User: The target is a short chain dehydrogenase from Bacillales: MDKTVVITGSNSGIGKAAAFRFAEEGYRVVMACRNLEKSKTVQQEIIKATNHPQIDLLALDISSFESIHRFHSYVNEAYPKIDILTIMQPF

The starting binder is a nanobody: QVQLVESGGGLVQSGDSLRLSCTASGRLFGFYALGWYRQAPGKRRELVADIDPDGRINYADSVKGRFTISRDNTKDTVYLQMNSLKPEDTAVYYCNAKPEFGQAEYWGKGTQVTVSS

Co-folded model of the target and the binder:
């Protein structure tokens, strides 16, 4: 499968579950998370559990609309084909 | 990957000006925070100035009012205009690039600036 999903807030909760499911379906999963240390642990957990190495990690702080706009521009340039973009609210 | 190449260093006299340039190779230059650092012999590398992707700038107190950082994203280049140079500005100056959303940090090899009294 040649599809890419970008999931914010994907190191816990619903976002983490979504990242697992898309990885199982063969998507390239781009995790965009604030806490990189926790996110690296989750990334490795997903890779090991799914045997799917295409799990990328980006730092993102959703503290402003400006940050979201810059992030959107970045992923469109870094990943020329994005099939799904999911924005999760942190708890 | 990003590679950074500094230029514009040299030997000048106290009170002179120099302009440093740092040209980046690679993609996504506009998404990097860019900075200049310097290291004098026997000292730690210290921040001189940085400029983030939205244009916000910081200067070290020792250079405020004398140095100006700028970026030209169409040329993938960051500049440091250094006016009113002092002997204490003598150092190797390094260009730095930090991605806003990634993890990799990049450094140039440095350019020597020497200010004689």
């Amino acid at each position: 499968m040649d599809k890419t999903v970008v999931i914010t807030g994907s190191n816990s909760g619903i976002g983490k579950a979504a990242a697992f499911r898309f990885a199982e379906e063969g998507y390239r999963v781009v995790m965009a998370c604030r806490n990189l240390e926790k996110s690296k642990t989750v990334q490795q957990e997903i890779i090991k559990a799914t045997n799917h190495p295409q799990i990328d990690l980006l730092a993102l702080d959703i503290s402003s609309f400006e940050s979201i706009h810059r992030f959107h521009s970045y992923v469109n340039e870094a990943y020329p084909k994005i099939d799904i973009l999911t924005i999760m609210q942190p708890f | 990957q990003v590679q950074l190449v500094e230029s514009g260093g040299g030997l000048v006299q106290s009170g002179d000006s120099l302009r440093l340039s740092c040209t980046a190779s690679g993609r996504l230059f506009g998404f990097y925070a860019l900075g200049w650092y310097r290291q004098a012999p026997g000292k730690r590398r210290e921040l001189v100035a940085d400029i983030d992707p939205d244009g916000r700038i910081n200067y070290a107190d020792s250079v405020k009012g004398r140095f100006t950082i700028s970026r030209d994203n169409t040329k993938d280049t960051v500049y440091l205009q250094m006016n009113s140079l002092k002997p204490e500005d003598t150092a190797v100056y390094y260009c730095n690039a930090k991605p806003e959303f990634g993890q990799a940090e990049y450094w140039g090899k440095g350019t020597q600036v020497t200010v004689s009294s």

How does it sit on the target?

Expert: It has no reliably predicted placement. All structures and binding outcomes here come from computation rather than measurement. Numbering runs sequentially along each chain, not by an antibody scheme, and each variant is compared with the baseline, the best design so far.

User: Take binder Leu28 to Thr and Phe31 to Leu, in CDR1, where neither has defined contacts. True or false: this variant would outperform the baseline.

Expert: False, it is predicted to underperform. It also lacks a reliable placement, so contacts cannot explain why. The baseline stays.

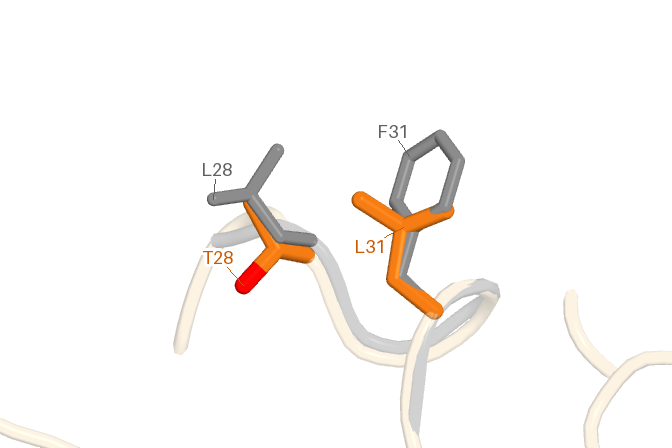
Leu28 to Thr and Phe31 to Leu, with the old binder overlaid on the new pose, old side chains gray, new ones orange, and no target residue (otherwise blue) near enough to draw. These views use one predicted model apiece and draw its polar contacts as dashes; the discussion ignores those that don't recur across predictions.

User: Does Phe31 to Tyr, with Gln103 to Leu in CDR3, strengthen or weaken the complex? Again there are no contacts to start from.

Expert: It strengthens the modelled complex, and both swaps enter the baseline. Binder Tyr31 lies against Arg70, Ser73, Tyr74 and Glu77 on a target helix, hydrogen bonding to that glutamate. Binder Leu103 meets target Leu36 and Leu57. The added hydroxyl and the hydrophobic contact may both help settle the binder.

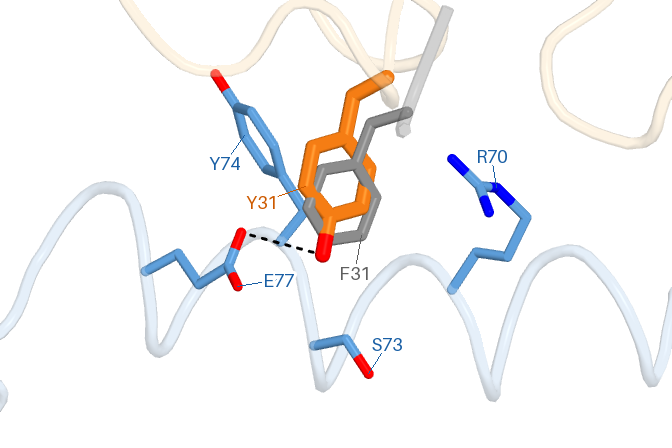
Phe31 to Tyr, beside target Arg70, Ser73, Tyr74 and Glu77.

User: Assess whether Leu28 to Ile with Phe101 to Met gains or loses affinity. Leu28 touches target Tyr74, Glu77 and Ala78. Phe101, in CDR3, rests against target Arg70, Phe71 and Tyr74, and shares a backbone hydrogen bond with Ala59.

Expert: It is predicted to lose a great deal, leaving no dependable pose. Methionine may be a poor substitute for a flat ring among aromatic neighbours, though isoleucine's different branching could also matter.

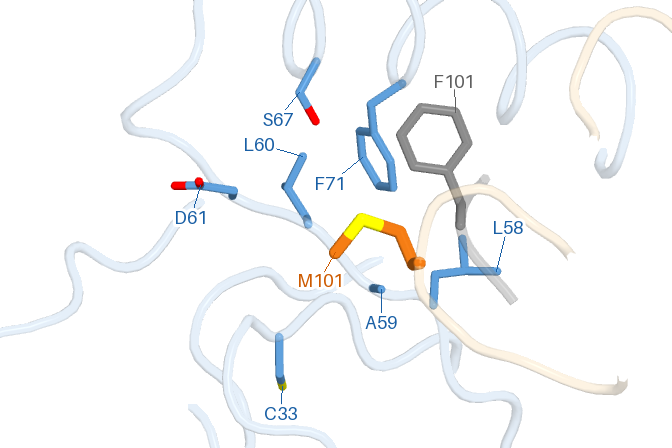
Phe101 to Met, overlaid on the earlier pose near target Leu58, Ala59, Leu60 and Phe71.

User: With Tyr31 to Ile and Glu100 to Gly, is binding tightened or loosened? Tyr31 lies along the helix and bonds to target Glu77, while Glu100, in CDR3, forms a salt bridge with target Arg70.

Expert: Greatly loosened, by the look of the prediction, and the placement becomes uncertain. The swaps remove both the ring with its hydroxyl and the negative charge, probably costing the binder its hold on the helix.

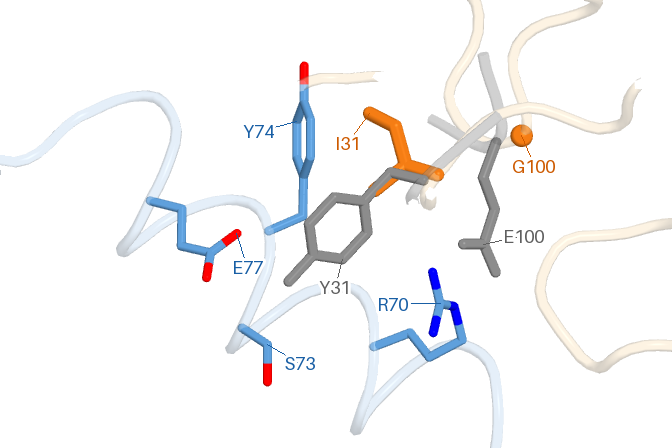
Tyr31 to Ile and Glu100 to Gly, overlaid on the earlier pose near target Arg70, Tyr74 and Glu77.

User: Rank Arg27 to Phe with Gly30 to Asn against the baseline. In CDR1, Arg27 hydrogen bonds to the backbone of target Glu77, and Gly30's backbone bonds to target Arg70.

Expert: They look equivalent in predicted binding, so the baseline stays. Phe27 finds no lasting contact and Asn30 only grazes target Arg70, suggesting that the two original bonds contribute little.

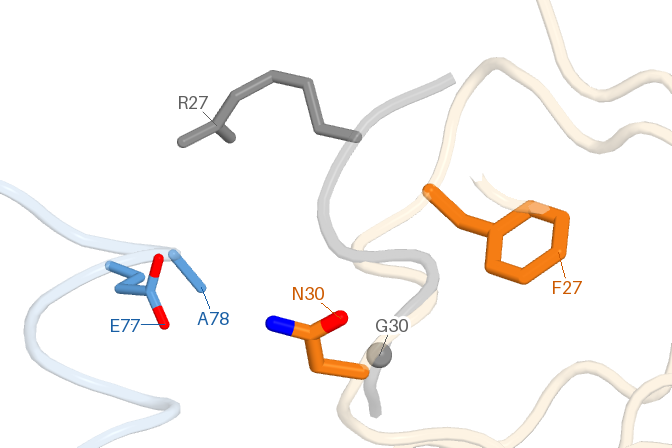
Arg27 to Phe and Gly30 to Asn, with target Glu77 and Ala78.

User: Is Tyr31 to Met with Glu100 to Arg likely to harm binding? The old residues bond to target Glu77 and Arg70, respectively.

Expert: Yes, severe harm is predicted, with no clear pose. Methionine cannot replace tyrosine's hydroxyl, and arginine would put a positive charge beside target Arg70, plausibly turning attraction into repulsion.

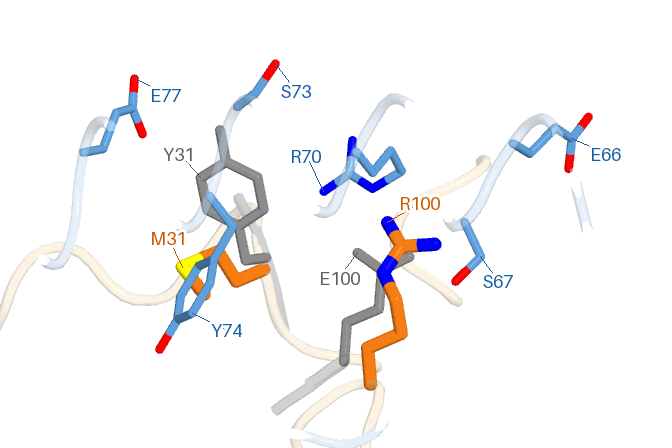
Tyr31 to Met and Glu100 to Arg, overlaid on the earlier pose near target Ser67, Arg70, Tyr74 and Glu77.

User: Consider Tyr31 to Asn, at that same helix contact, and Leu103 to Tyr, where leucine touches target Leu36 and Leu57. True or false: this would outperform the baseline.

Expert: False, it is expected to fall far short, and its placement is unresolved. Asparagine may be too short to stand in for Tyr31, while tyrosine may fit the leucine patch poorly.

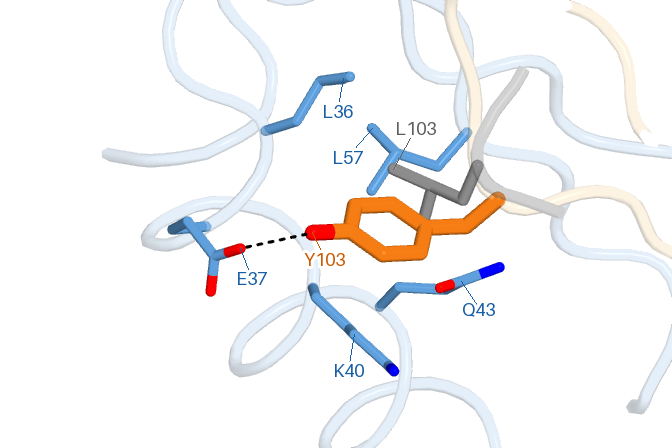
Leu103 to Tyr, with target Leu36, Glu37, Lys40 and Leu57.

User: Does Leu28 to Phe with Leu103 to Tyr strengthen or weaken the complex? Leu28 meets target Tyr74, Glu77 and Ala78, and Leu103 the two target leucines.

Expert: It weakens the predicted complex, and no convincing pose emerges. Both variants carrying Tyr103 fare badly, which casts suspicion on its bulk or polar tip, although neither isolates it.

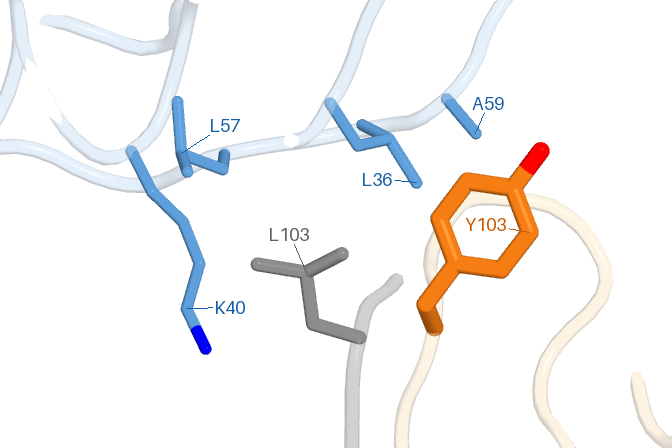
Leu103 to Tyr, overlaid on the earlier pose near target Leu36, Lys40, Leu57 and Ala59.

User: Assess Gly30 to Pro with Tyr31 to Gly: is affinity gained or lost? Gly30's backbone bonds to target Arg70, and Tyr31 covers the helix from there to Glu77.

Expert: A large loss is predicted, without a trustworthy placement. Glycine removes the side chain that lies on the helix, and proline may force an unsuitable shape on CDR1.

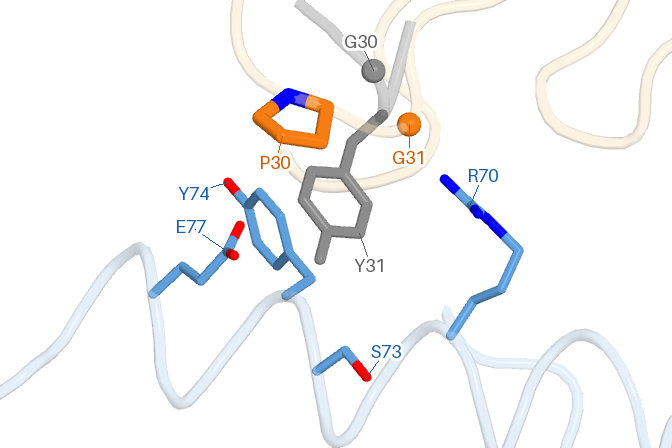
Gly30 to Pro and Tyr31 to Gly, overlaid on the earlier pose near target Arg70, Tyr74 and Glu77.

User: With Leu28 to Phe and Gly102 to Thr, is binding tightened or loosened? Leu28 sits against target Tyr74, Glu77 and Ala78, while Gly102, in CDR3, skims target Leu58 and Ala59.

Expert: Tightened, going by the prediction, and both swaps join the baseline. Phe28 keeps the same partners, and Thr102 brushes target Leu36, Leu57, Leu58 and Tyr74. Binder Tyr31 gains a hydrogen bond to target Tyr74's backbone but leaves Ser73, and binder Leu103 trades target Leu57 for Glu37. The larger side chains may fill the interface better. Phe28 is evidently acceptable here, adding to the suspicion about Tyr103.

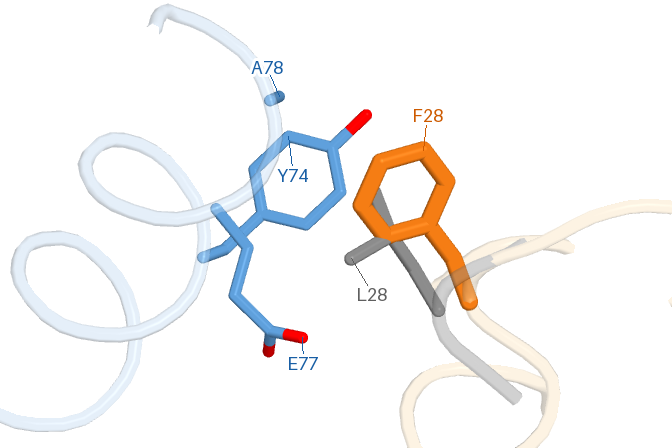
Leu28 to Phe, beside target Tyr74, Glu77 and Ala78.

User: Rank Phe101 to Tyr with Leu103 to Glu against this baseline. Phe101 contacts target Ala59, Arg70, Phe71 and Tyr74, and Leu103 contacts target Leu36 and Glu37.

Expert: The baseline is predicted to bind more strongly. Tyr101 keeps those contacts, adds target Leu58 and Leu60, and bonds to the backbones of Ser67 and Phe71. Glu103 touches target Leu36 and forms a salt bridge with Lys40. Binder Tyr31 and Pro53 gain contact with target Arg70, but binder Arg27 and Tyr31 lose their bonds to target Glu77. Those losses, or the cost of burying polar groups, may outweigh the gains.

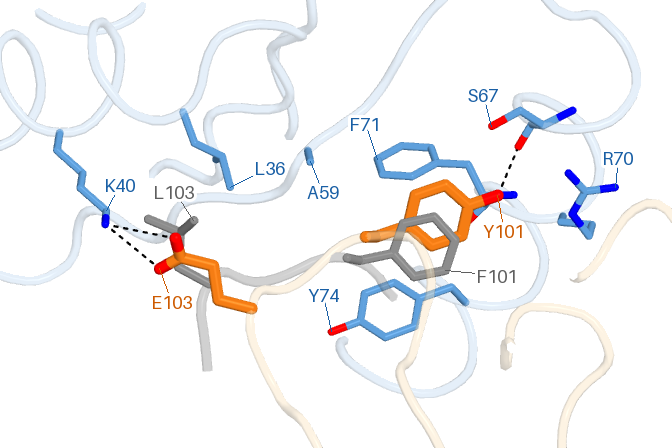
Phe101 to Tyr and Leu103 to Glu, with target Leu36, Lys40, Ser67 and Phe71.

User: Is Phe28 to Tyr with Leu103 to Met likely to be harmful? Phe28 lies on target Tyr74, Glu77 and Ala78, and Leu103 on target Leu36 and Glu37.

Expert: Yes, binding is expected to suffer, and the pose becomes doubtful. No contacts are available to explain it, but the extra hydroxyl or methionine's flexibility could be responsible.

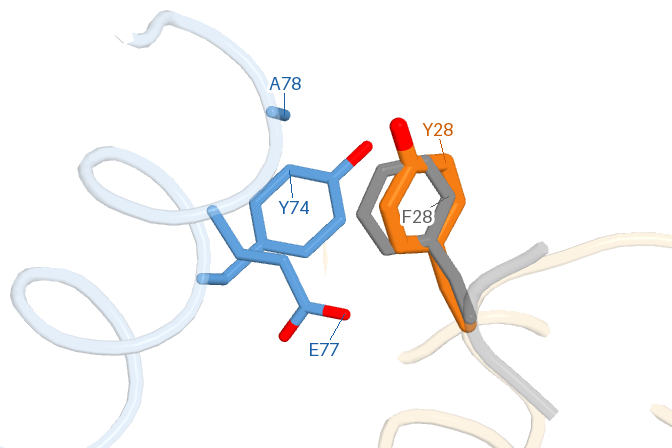
Phe28 to Tyr, with target Tyr74, Glu77 and Ala78.

User: Take Tyr31 to Phe and Ile57 to Thr. Tyr31 bonds to target Glu77 and Tyr74's backbone, while binder Ile57, in CDR2, has no consistent contact. True or false: this would outperform the baseline.

Expert: False, it underperforms in the prediction. Phe31 rests on target Ser73 and Tyr74 but makes neither hydrogen bond, and Thr57 stays unengaged. The missing hydroxyl is the likelier cause, though an indirect CDR2 effect is possible.

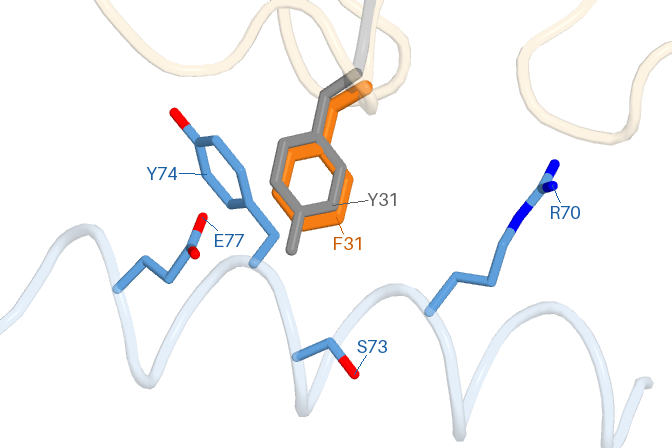
Tyr31 to Phe, with target Arg70, Ser73, Tyr74 and Glu77.

User: Does Glu100 to Thr with Phe101 to Val strengthen or weaken the complex? Glu100 pairs with target Arg70, and Phe101 nestles against target Arg70, Phe71 and Tyr74.

Expert: It greatly weakens the modelled complex, leaving no settled pose. Threonine lacks the charge and valine the ring's reach, so CDR3 probably loses its anchorage.

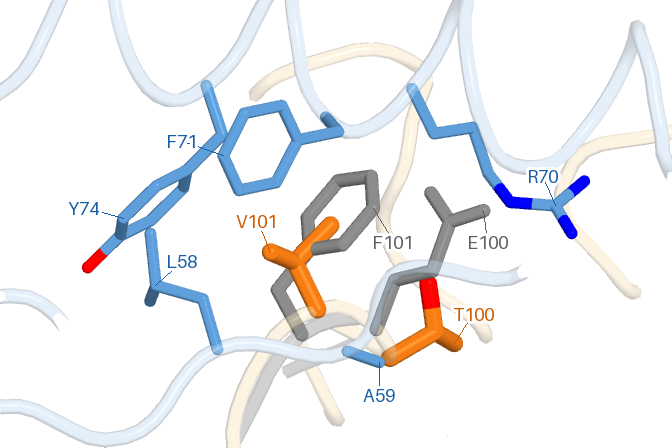
Glu100 to Thr and Phe101 to Val, with target Ala59, Arg70, Phe71 and Tyr74.

User: Assess Tyr32 to Met in CDR1 with Pro99 to Asn in CDR3. Neither old residue consistently touches the target. Is affinity gained or lost?

Expert: A large gain is predicted, and this becomes the baseline. Met32 makes no lasting contact, and Asn99 only grazes target Tyr74. Binder Tyr31 picks up target Arg70 and Ser73, binder Pro53 reaches target Arg70, and binder Leu103 leaves target Glu37. The new residues' own contacts do not explain the gain. They may let the loops seat their neighbours better.

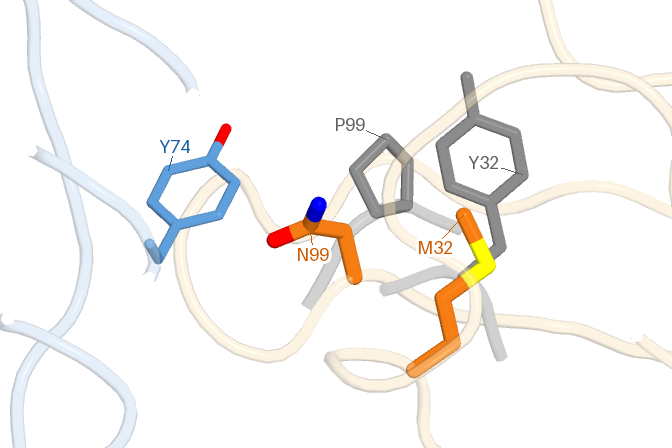
Tyr32 to Met and Pro99 to Asn, with target Tyr74.

User: With Pro53 to Phe and Thr102 to Tyr, is binding tightened or loosened? Pro53, in CDR2, leans on target Arg70, and Thr102 brushes target Leu58 and Tyr74.

Expert: Much loosened, as modelled. Tyr102 lies against target Leu58, but Phe53 has no steady partner. Binder Glu100 loses a hydrogen bond to target Ser67, and binder Leu103 loses contact with target Ala59. One or both bulky rings may displace the loops.

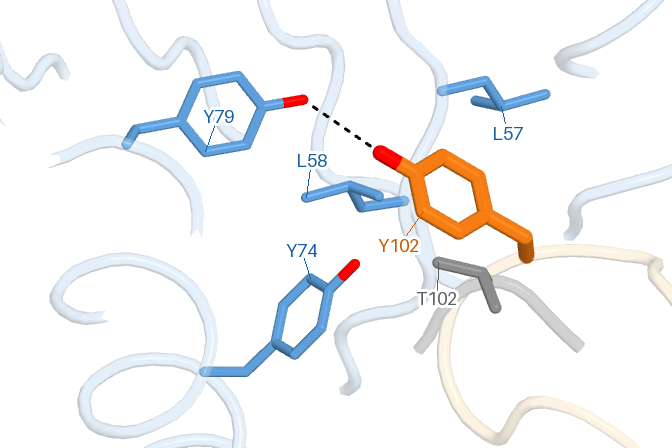
Thr102 to Tyr, with target Leu57, Leu58, Tyr74 and Tyr79.

User: Rank Glu100 to Lys with Thr102 to Val against the baseline. Glu100 bonds to target Ser67 and pairs with Arg70, while Thr102 lightly touches target Leu58 and Tyr74.

Expert: The baseline is predicted to bind far more strongly. Lys100 merely skims target Ala59, Val102 grazes target Leu57, Leu58 and Tyr74, and binder Phe101 loses target Leu58. Since valine resembles threonine in size, the charge reversal is the likelier culprit.

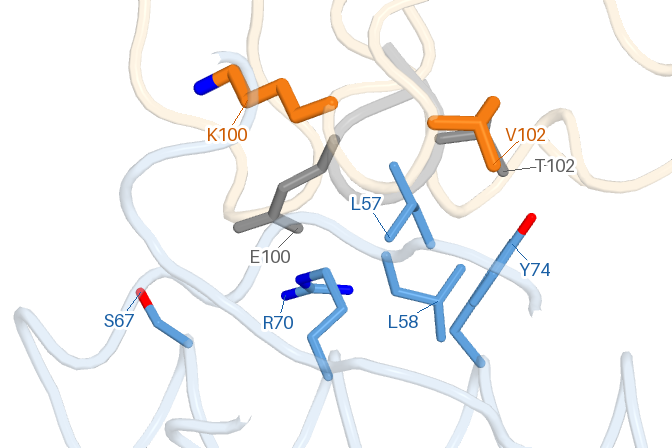
Glu100 to Lys and Thr102 to Val, with target Leu58, Ser67, Arg70 and Tyr74.

User: Which design comes out best overall?

Expert: The one carrying Leu28 to Phe, Phe31 to Tyr, Tyr32 to Met, Pro99 to Asn, Gly102 to Thr and Gln103 to Leu. Its interface is confidently modelled, and it is predicted to bind far better than the start.

Its sequence is: QVQLVESGGGLVQSGDSLRLSCTASGRFFGYMALGWYRQAPGKRRELVADIDPDGRINYADSVKGRFTISRDNTKDTVYLQMNSLKPEDTAVYYCNAKNEFTLAEYWGKGTQVTVSS

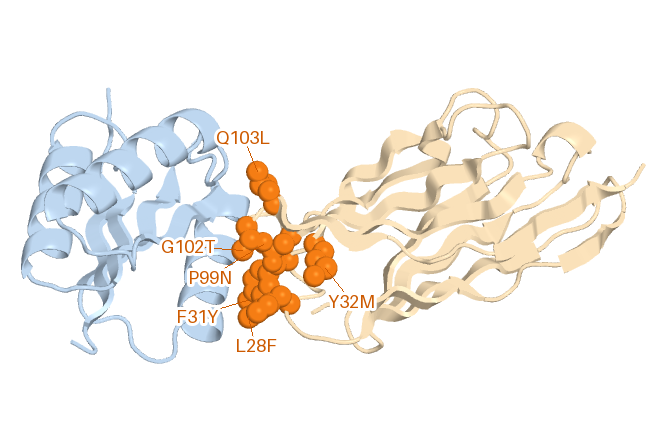
The whole final complex, with the target pale blue, the binder pale orange, and side chains that differ from the start as orange spheres.

User: What does this target want from a binder?

Expert: The predictions favor covering the target helix from Ser67 to Ala78 and the neighbouring strand. Because the swaps come in pairs, individual roles are inferred.

In CDR1, they favor phenylalanine at 28 against target Tyr74, Glu77 and Ala78, and tyrosine at 31, offering both a ring and hydrogen bonds. Target Arg70 suits acidic partners, forming salt bridges with binder Asp54 and Glu100, with compact Pro53 alongside. In CDR3, phenylalanine at 101 fits among target Leu58, Arg70, Phe71 and Tyr74 while its backbone bonds to Ala59, and leucine at 103 covers target Leu36 and Ala59. Binder Met32 and Asn99 are favored together, apparently as indirect support.

The predictions argue against removing or reversing the charge at binder position 100, replacing Tyr31, or shrinking Phe101. Variants with tyrosine at 28, 101, 102 or 103, or phenylalanine at 53, also fare worse, even when they add contacts.